# Minibinder design against a tail fiber assembly protein

The target was a tail fiber assembly protein from the Rhizobium/Agrobacterium group.

Target sequence: MKSALVKNGAIDTISFEPQKKPWIDVADDVFAGFVKDGTGWKAPPSEPVAVDDYQHAIQRLVDEKASARRYNSGDALASYVASTVPAWKAEAEAFVAWRDAVWQYAYAELAKVQAEARDQPSIADFLLELPEIVWPNS

Starting binder sequence: RNLLAAMSNVARAFYRRAEEYFDRGQEAGGEENRRKFDRVLRVAREFLSPRDRELFDRAVAEREALAQ

Backbone model:
């Protein structure tokens, strides 16, 4: 059991400490943002998002991975697949393979959503599903 | 003021996922919940704008403090 403060029909704040009114006791599987569902609580509906929003989020993440390795962008890093510097070539090849896997996964999951084989995820949840890159060196 | 209200929708969604795994780790324990929590923090911090990252980090810190 934990305590919750409710605002506008939704869980606003959670406390593990015992609290007095207007706080209420809720089950351990109730979290902030949950909305009232009869006598209990449920996760809120996912917000609608366009395919373009997913594409932009994925591209941003891809570019941030390259920037974390001190390259100007994902496109700049990918250009080093033909590099004569072995370390740059190795990083570029790992990045391109990862980027391809990310987009292949994204289009496969889009097809599942369109076929009603899965529910549309939030952008945050979708980014959490993506494969992680493994760099050839540390 | 409510940090969640100040966040973008994507930042709030990351925070709610982080909160879920943090709370499960507090209630049930287990390395899996801690690992999932750490992954959410890593991905969210990498993806979010500087402003949303600051709000996200403050909300996580407040959640951790409540578990004291």
């Amino acid at each position: 059991m934990k305590s919750a403060l409710v605002k506008n029909g939704a869980i606003d704040t959670i406390s593990f400490e015992p609290q007095k009114k207007p706080w209420i006791d809720v089950a351990d599987d109730v979290f902030a943002g949950f909305v009232k569902d009869g006598t209990g609580w449920k996760a809120p509906p996912s917000e609608p998002v366009a395919v373009d929003d997913y594409q932009h989020a994925i591209q941003r993440l891809v570019d941030e991975k390259a920037s974390a390795r001190r390259y100007n962008s994902g496109d700049a890093l990918a250009s080093y697949v033909a590099s004569t510097v072995p370390a740059w070539k190795a990083e570029a090849e790992a990045f391109v393979a990862w980027r391809d896997a990310v987009w292949q996964y994204a289009y496969a999951e889009l097809a599942k959503v369109q076929a009603e084989a899965r529910d549309q995820p939030s952008i945050a949840d979708f980014l959490l599903e993506l494969p992680e890159i493994v760099w050839p060196n540390s | 003021r409510n940090l969640l209200a100040a966040m973008s929708n994507v930042a709030r969604a990351f925070y709610r996922r982080a909160e879920e795994y943090f709370d499960r780790g507090q209630e049930a324990g287990g390395e899996e919940n801690r690992r999932k929590f750490d992954r959410v923090l890593r991905v969210a911090r990498e993806f979010l704008s500087p402003r949303d990252r600051e709000l996200f980090d403050r909300a996580v810190a407040e959640r951790e403090a409540l578990a004291q």

All structures and binding outcomes described here were computed predictions, and none was measured.

Round 1. With R39Q/V40W, the binder was predicted to grip the target far worse. In binder helix 2, R39 had formed a salt bridge with target E132 and hydrogen bonds to the backbone of L128 and L130, while V40 lay against L128. The variant had no reliable pose. Either the lost charge or the bulky tryptophan could have been responsible.

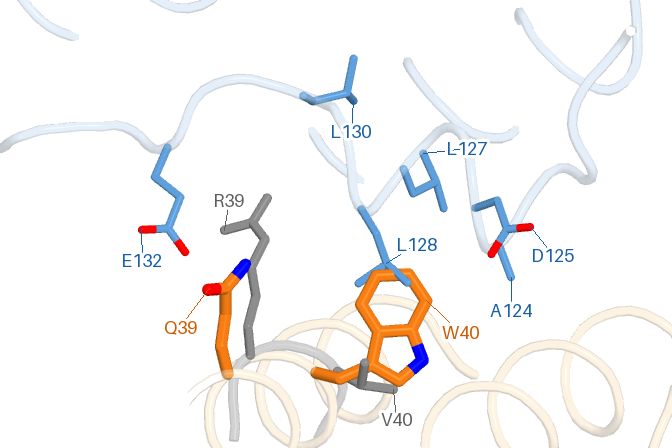
R39Q/V40W overlaid on the earlier pose near target L128, L130 and E132, with old side chains gray, new ones orange and target residues blue. Here and below, any dashes link polar atoms that lie close in one sampled model; only those that persist from model to model count as bonds in the text.

Round 2. R16E/R42A was predicted to strongly disfavor binding. R16, in binder helix 1, had only grazed target A32, whereas R42 in helix 2 had made another salt bridge to target E132. Alanine could not keep that pairing, but with two mutations and no dependable model of the complex, the cause stayed open.

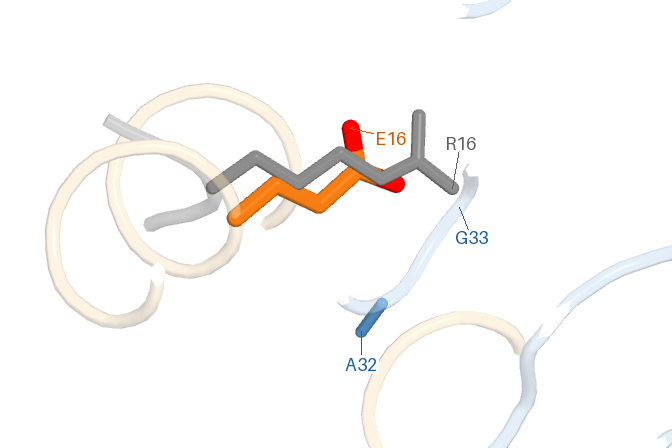
R16E overlaid on the earlier pose beside target A32 and G33.

Round 3. Compared with the current lead, still the starting design, R16L/F47M was computed to bind far more weakly. Binder F47 in helix 2 had rested against target A57, R60 and L127. Flexible methionine may have filled that site less well than a flat ring, although the variant could not be placed with confidence and the loss of binder R16 may also have mattered.

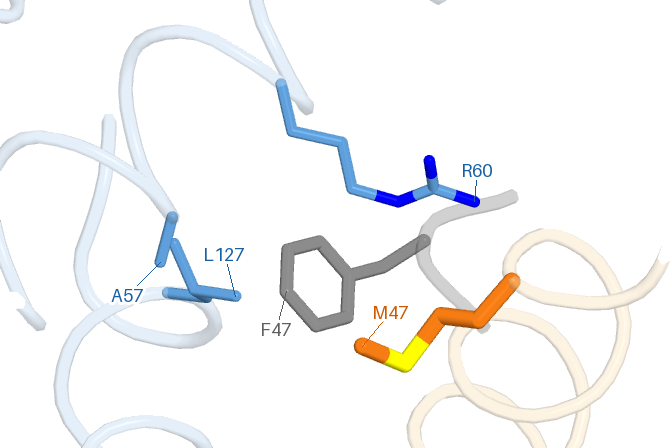
F47M overlaid on the earlier pose among target A57, R60 and L127.

Round 4. Adding A13E was expected to make binding tighter. In binder helix 1, alanine had hardly reached target A124. Glutamate packed against target S122 and hydrogen-bonded to the backbone of I123 and A124, and binder V10 gained contact with A124. Those target residues begin a helix, where exposed backbone NH groups suit a carboxylate, which probably explained the gain. This variant became the current lead.

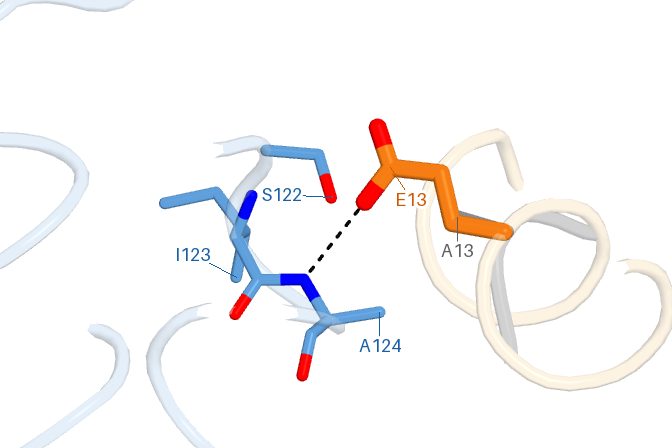
A13E at target S122, I123 and A124, with the old binder overlaid on the new pose.

Round 5. Relative to the current lead, R17K was predicted to disfavor complex formation. Lysine in binder helix 1 kept both the salt bridge to target D125 and the packing on L128, though binder V10 lost touch with target A124. The contacts explained little, but arginine's broader charged group may have fitted better.

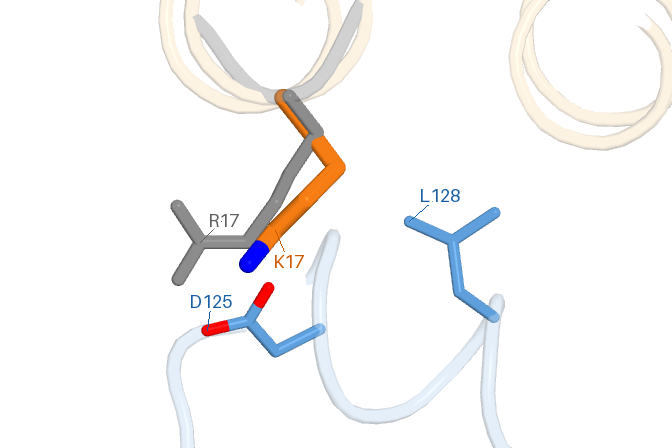
R17K beside target D125 and L128, with the old binder overlaid on the new pose.

Round 6. With E62R, the modelled grip on the target was about the same. Neither side chain at this position in binder helix 3 made a lasting target contact, consistent with the charge reversal having little effect. The mutation was not kept.

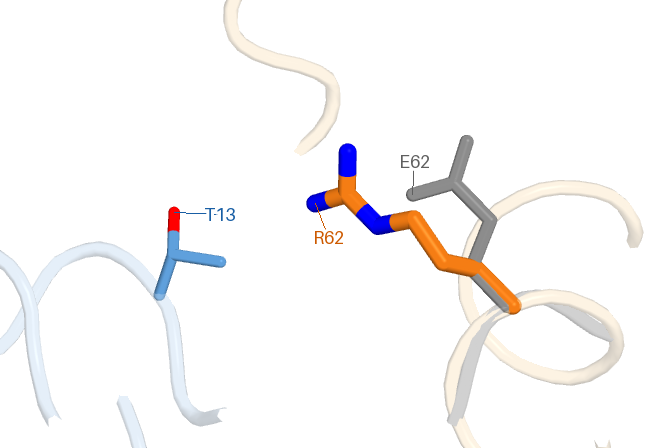
E62R near target T13, with the old binder overlaid on the new pose.

Round 7. V10G/R16L, both in binder helix 1, strongly disfavored binding in the prediction. Glycine gave up valine's packing on target I123 and A124, and binder E13 lost its hydrogen bonds to them. L16 gained contact with target A32 and G33, and binder R63 with target I14, without making up the difference. Glycine might also have loosened the helix, but its effect was not tested alone.

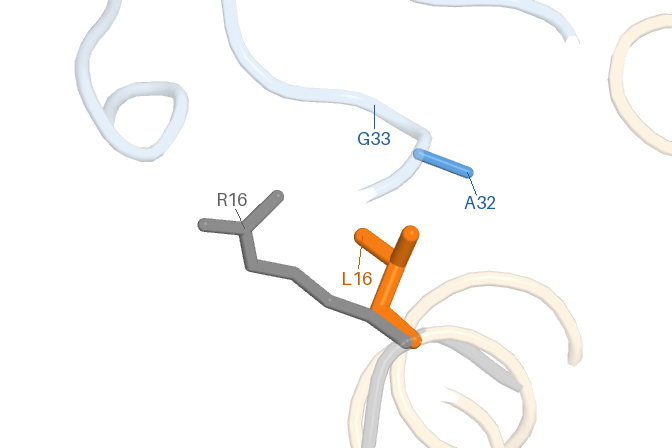
R16L beside target A32 and G33, with the old binder overlaid on the new pose.

Round 8. Against the current lead, E13H/R16E came out far weaker in predicted binding and gave no trustworthy pose. Histidine removed the carboxylate that had bonded to the backbone of target I123 and A124. Binder R16 had held no stable contact, but glutamate there may have been repelled by the nearby target D29.

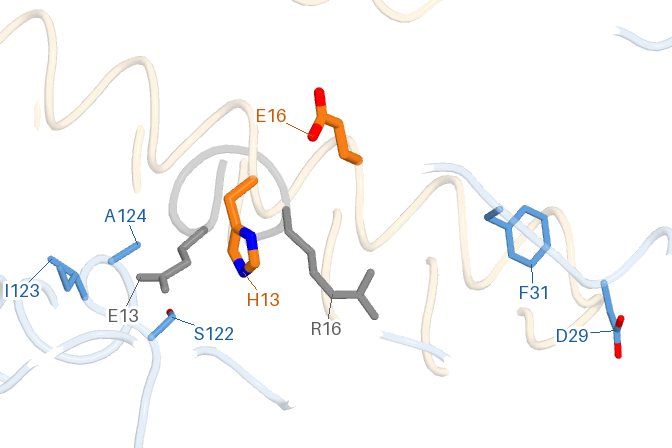
E13H/R16E with target D29, F31, S122, I123 and A124.

Round 9. Adding R1N/R16T was expected to make binding much weaker. R1, at the binder's N-terminus, had only brushed target T13, and binder R16 had no regular partner, so the contacts did not explain why no reliable pose emerged. Threonine's poor fit to helices and the loss of positive charge were both possible causes.

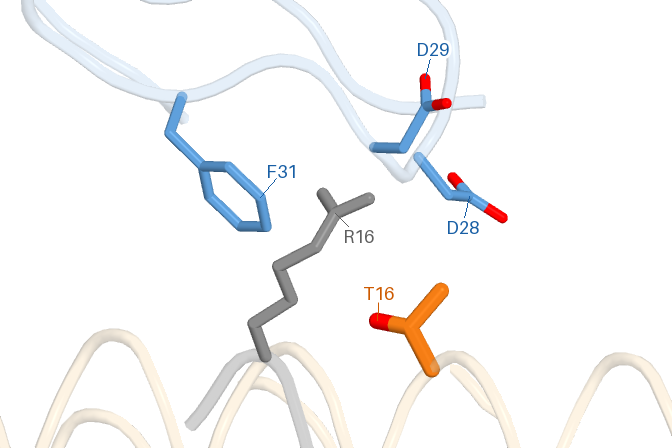
R16T overlaid on the earlier pose near target D28, D29 and F31.

Round 10. Relative to the current lead, F47N was predicted to strongly disfavor complex formation. Asparagine kept the backbone hydrogen bond to target R60 and contact with L61 and L127, but lost the ring's packing on A57 and R60. Binder V10, E13 and E46 also lost contacts, with target A124, I123 and K65 respectively. This single mutation suggested that the largely nonpolar site needed a large hydrophobic side chain.

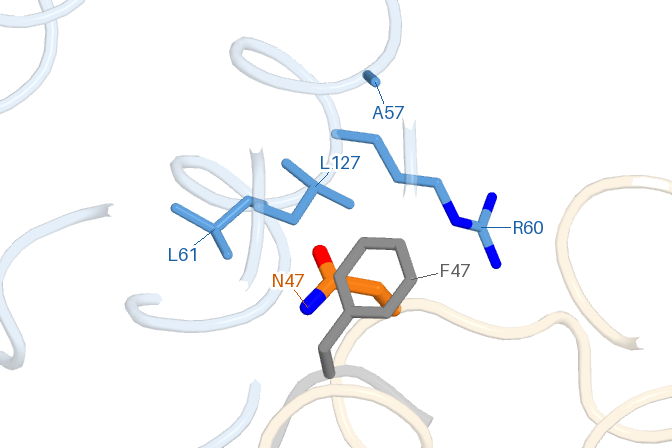
F47N among target A57, R60, L61 and L127.

Round 11. With R16N/D23L, the binder was predicted to grip the target better. Neither helix 1 position had held a stable contact in the current lead. N16 now packed on target F31 and hydrogen-bonded to the backbone of A32, while L23 covered target I14 and F16, a greasy surface better suited to leucine than to aspartate. Binder E19 and R63 also engaged target I14, and binder R24 reached target F16, though binder V10 left target A124. Either mutation could have driven the gain, and both were carried forward.

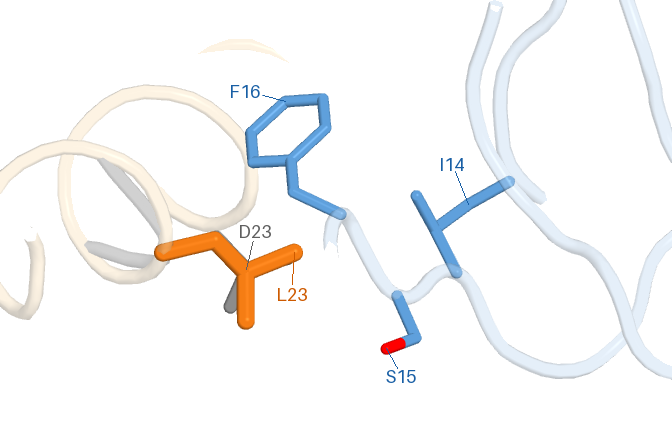
D23L beside target I14, S15 and F16, with the old binder overlaid on the new pose.

Round 12. E19K/V43A was computed to strongly disfavor binding, leaving the pose uncertain. Binder E19 in helix 1 had lain against target I14, and V43 in helix 2 against target L128. The reversed charge, the reduced nonpolar cover of L128, or both could have caused the drop.

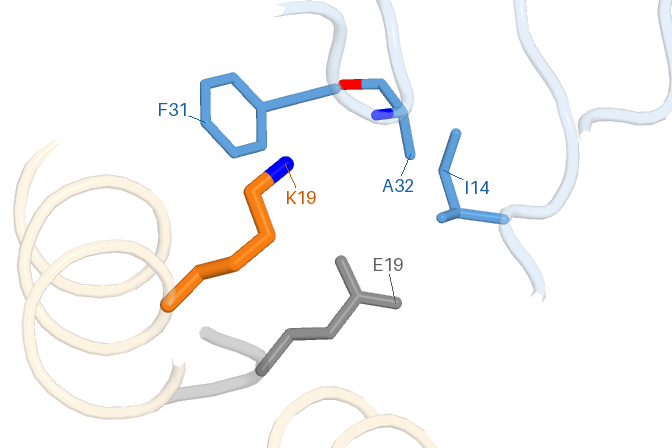
E19K near target I14, F31 and A32.

Round 13. Compared with the current lead, G25A/E62R gave stronger predicted binding. Binder R62 now formed a salt bridge with target D12, despite lying near the like-charged K7. Position 25 made no lasting contact before or after, but alanine may have steadied binder helix 1. Since E62R alone had been neutral in round 6, the gain could have come from G25A, the mutations kept in between, or their combination with R62. This variant became the current lead.

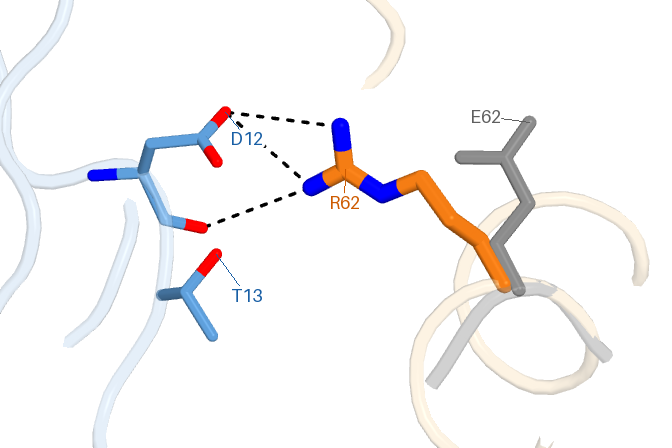
E62R beside target D12 and T13.

Round 14. Adding F14K/S49E was expected to weaken binding greatly, and no convincing pose was found. Binder F14 in helix 1 had sat on target A124, L127 and L128, while S49, in a binder loop, had only skimmed target R60. Placing a charge on that hydrophobic patch was the likelier cause, though it was not isolated.

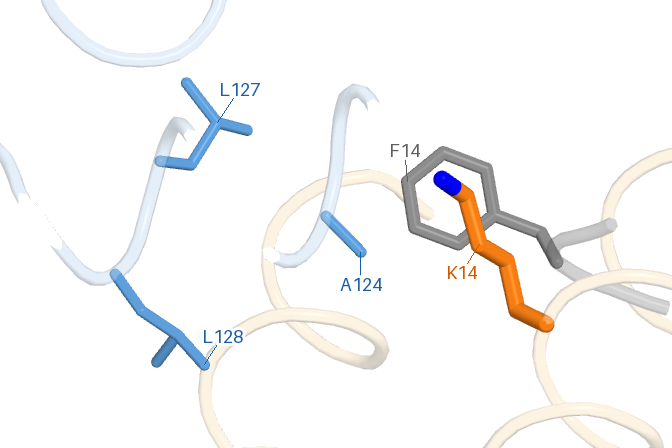
F14K at target A124, L127 and L128.

Round 15. Relative to the current lead, L23D/R62Y was predicted to strongly disfavor complex formation. Neither new side chain held onto the target, so the packing on target I14 and F16 and the salt bridge to D12 were gone. Binder L4 also left target D12, A32 and G33, while binder V10 regained target A124. The binder seemed to have loosened along the target's strands.

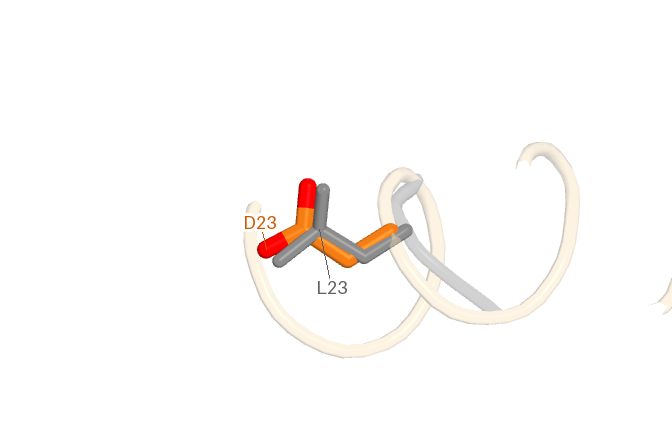
L23D with the old binder overlaid on the new pose and no target residue close enough to draw.

Round 16. With N16E/R63D, the modelled grip was worse and the pose shifted. Binder E16 still touched target F31 but lost the bond to the A32 backbone, possibly because glutamate lacks asparagine's hydrogen bond donor. In helix 3, D63 traded arginine's contact with target T13 and backbone bond to I14 for contact with F16. A new salt bridge from binder E19 to target K2 did not compensate.

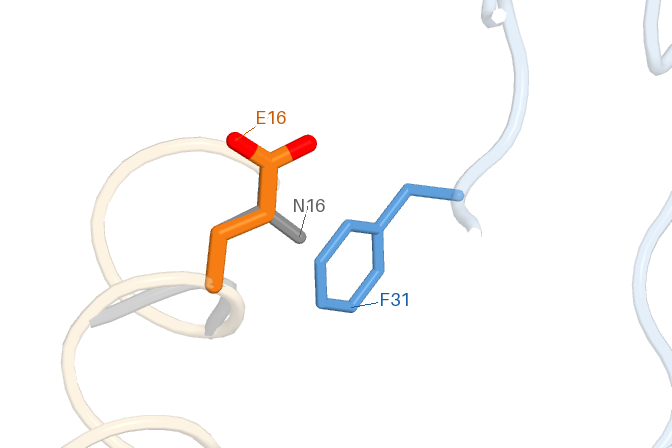
N16E beside target F31, with the old binder overlaid on the new pose.

Round 17. E13G/N16R disfavored binding in the prediction. Glycine lost the packing on target S122 and scarcely reached A124. Arginine only glanced off target F31, A32, F34 and P44, without asparagine's backbone bond. Binder E19 moved its hydrogen bond from target I14 to A32, and binder L4 and R12 lost contact with target G33 and P44 respectively. Either mutation could have contributed.

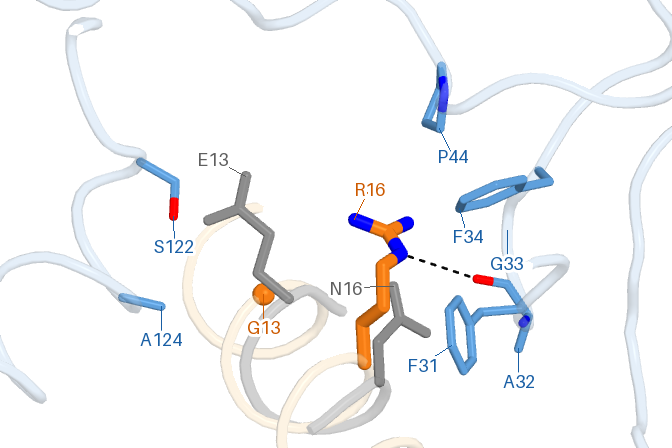
E13G/N16R with target F31, A32, F34, P44, S122 and A124.

Round 18. Against the current lead, R24Y was computed to bind more weakly. Tyrosine in binder helix 1 packed on target F16, as arginine had, and contact with target T13 passed from binder R63 to L66. These small changes gave no clear reason for the decline.

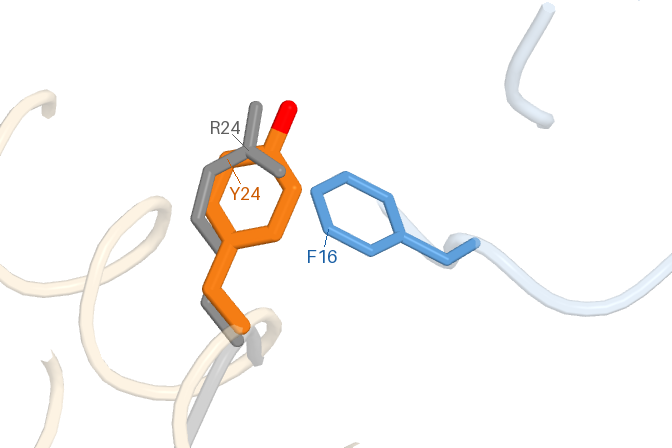
R24Y beside target F16.

The best design came from round 13 and carried A13E/R16N/D23L/G25A/E62R. It had a confidently modelled interface and was predicted to bind far better than the starting design.

Final binder sequence: RNLLAAMSNVAREFYNRAEEYFLRAQEAGGEENRRKFDRVLRVAREFLSPRDRELFDRAVARREALAQ

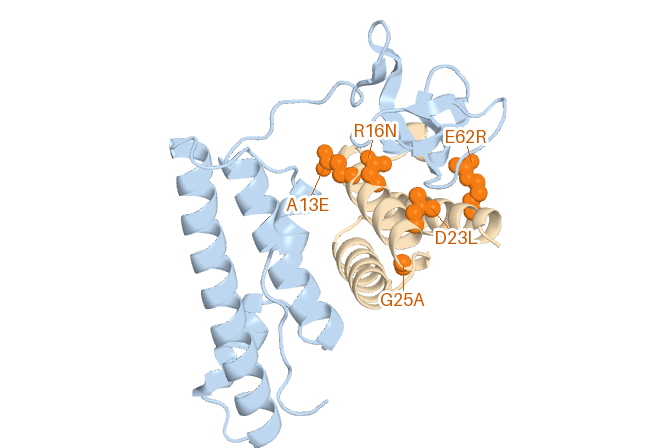
The final complex, with the target pale blue, the binder pale orange and the side chains that differ from the start as orange spheres.

On the target's helices, the predictions favored a hydrophobic center with charged edges. Binder F47 filled the site at target A57, R60, L61 and L127, while binder F14, V40 and V43 covered target L128. Around them, they favored glutamate at binder 13 by target S122 and arginine at binder 17 for target D125. Binder R39 and R42 paired with target E132, and binder E46 with target K65. Single mutations supported only positions 13, 17 and 47 of this set.

On and around the target's strands, the predictions favored a small amide at binder 16 for target F31 and the A32 backbone, a nonpolar side chain at 23 for target I14 and F16, and arginine over tyrosine at 24. The best design also had arginines at binder 62 and 63, for target D12 and the I14 backbone, and alanine at 25. The predictions argued against a small polar residue at binder 47 and lysine at 17. Less certainly, since these changes came in pairs, they argued against charge at 14 or 23, glycine at 10 or 13, and removing the arginines that faced target E132.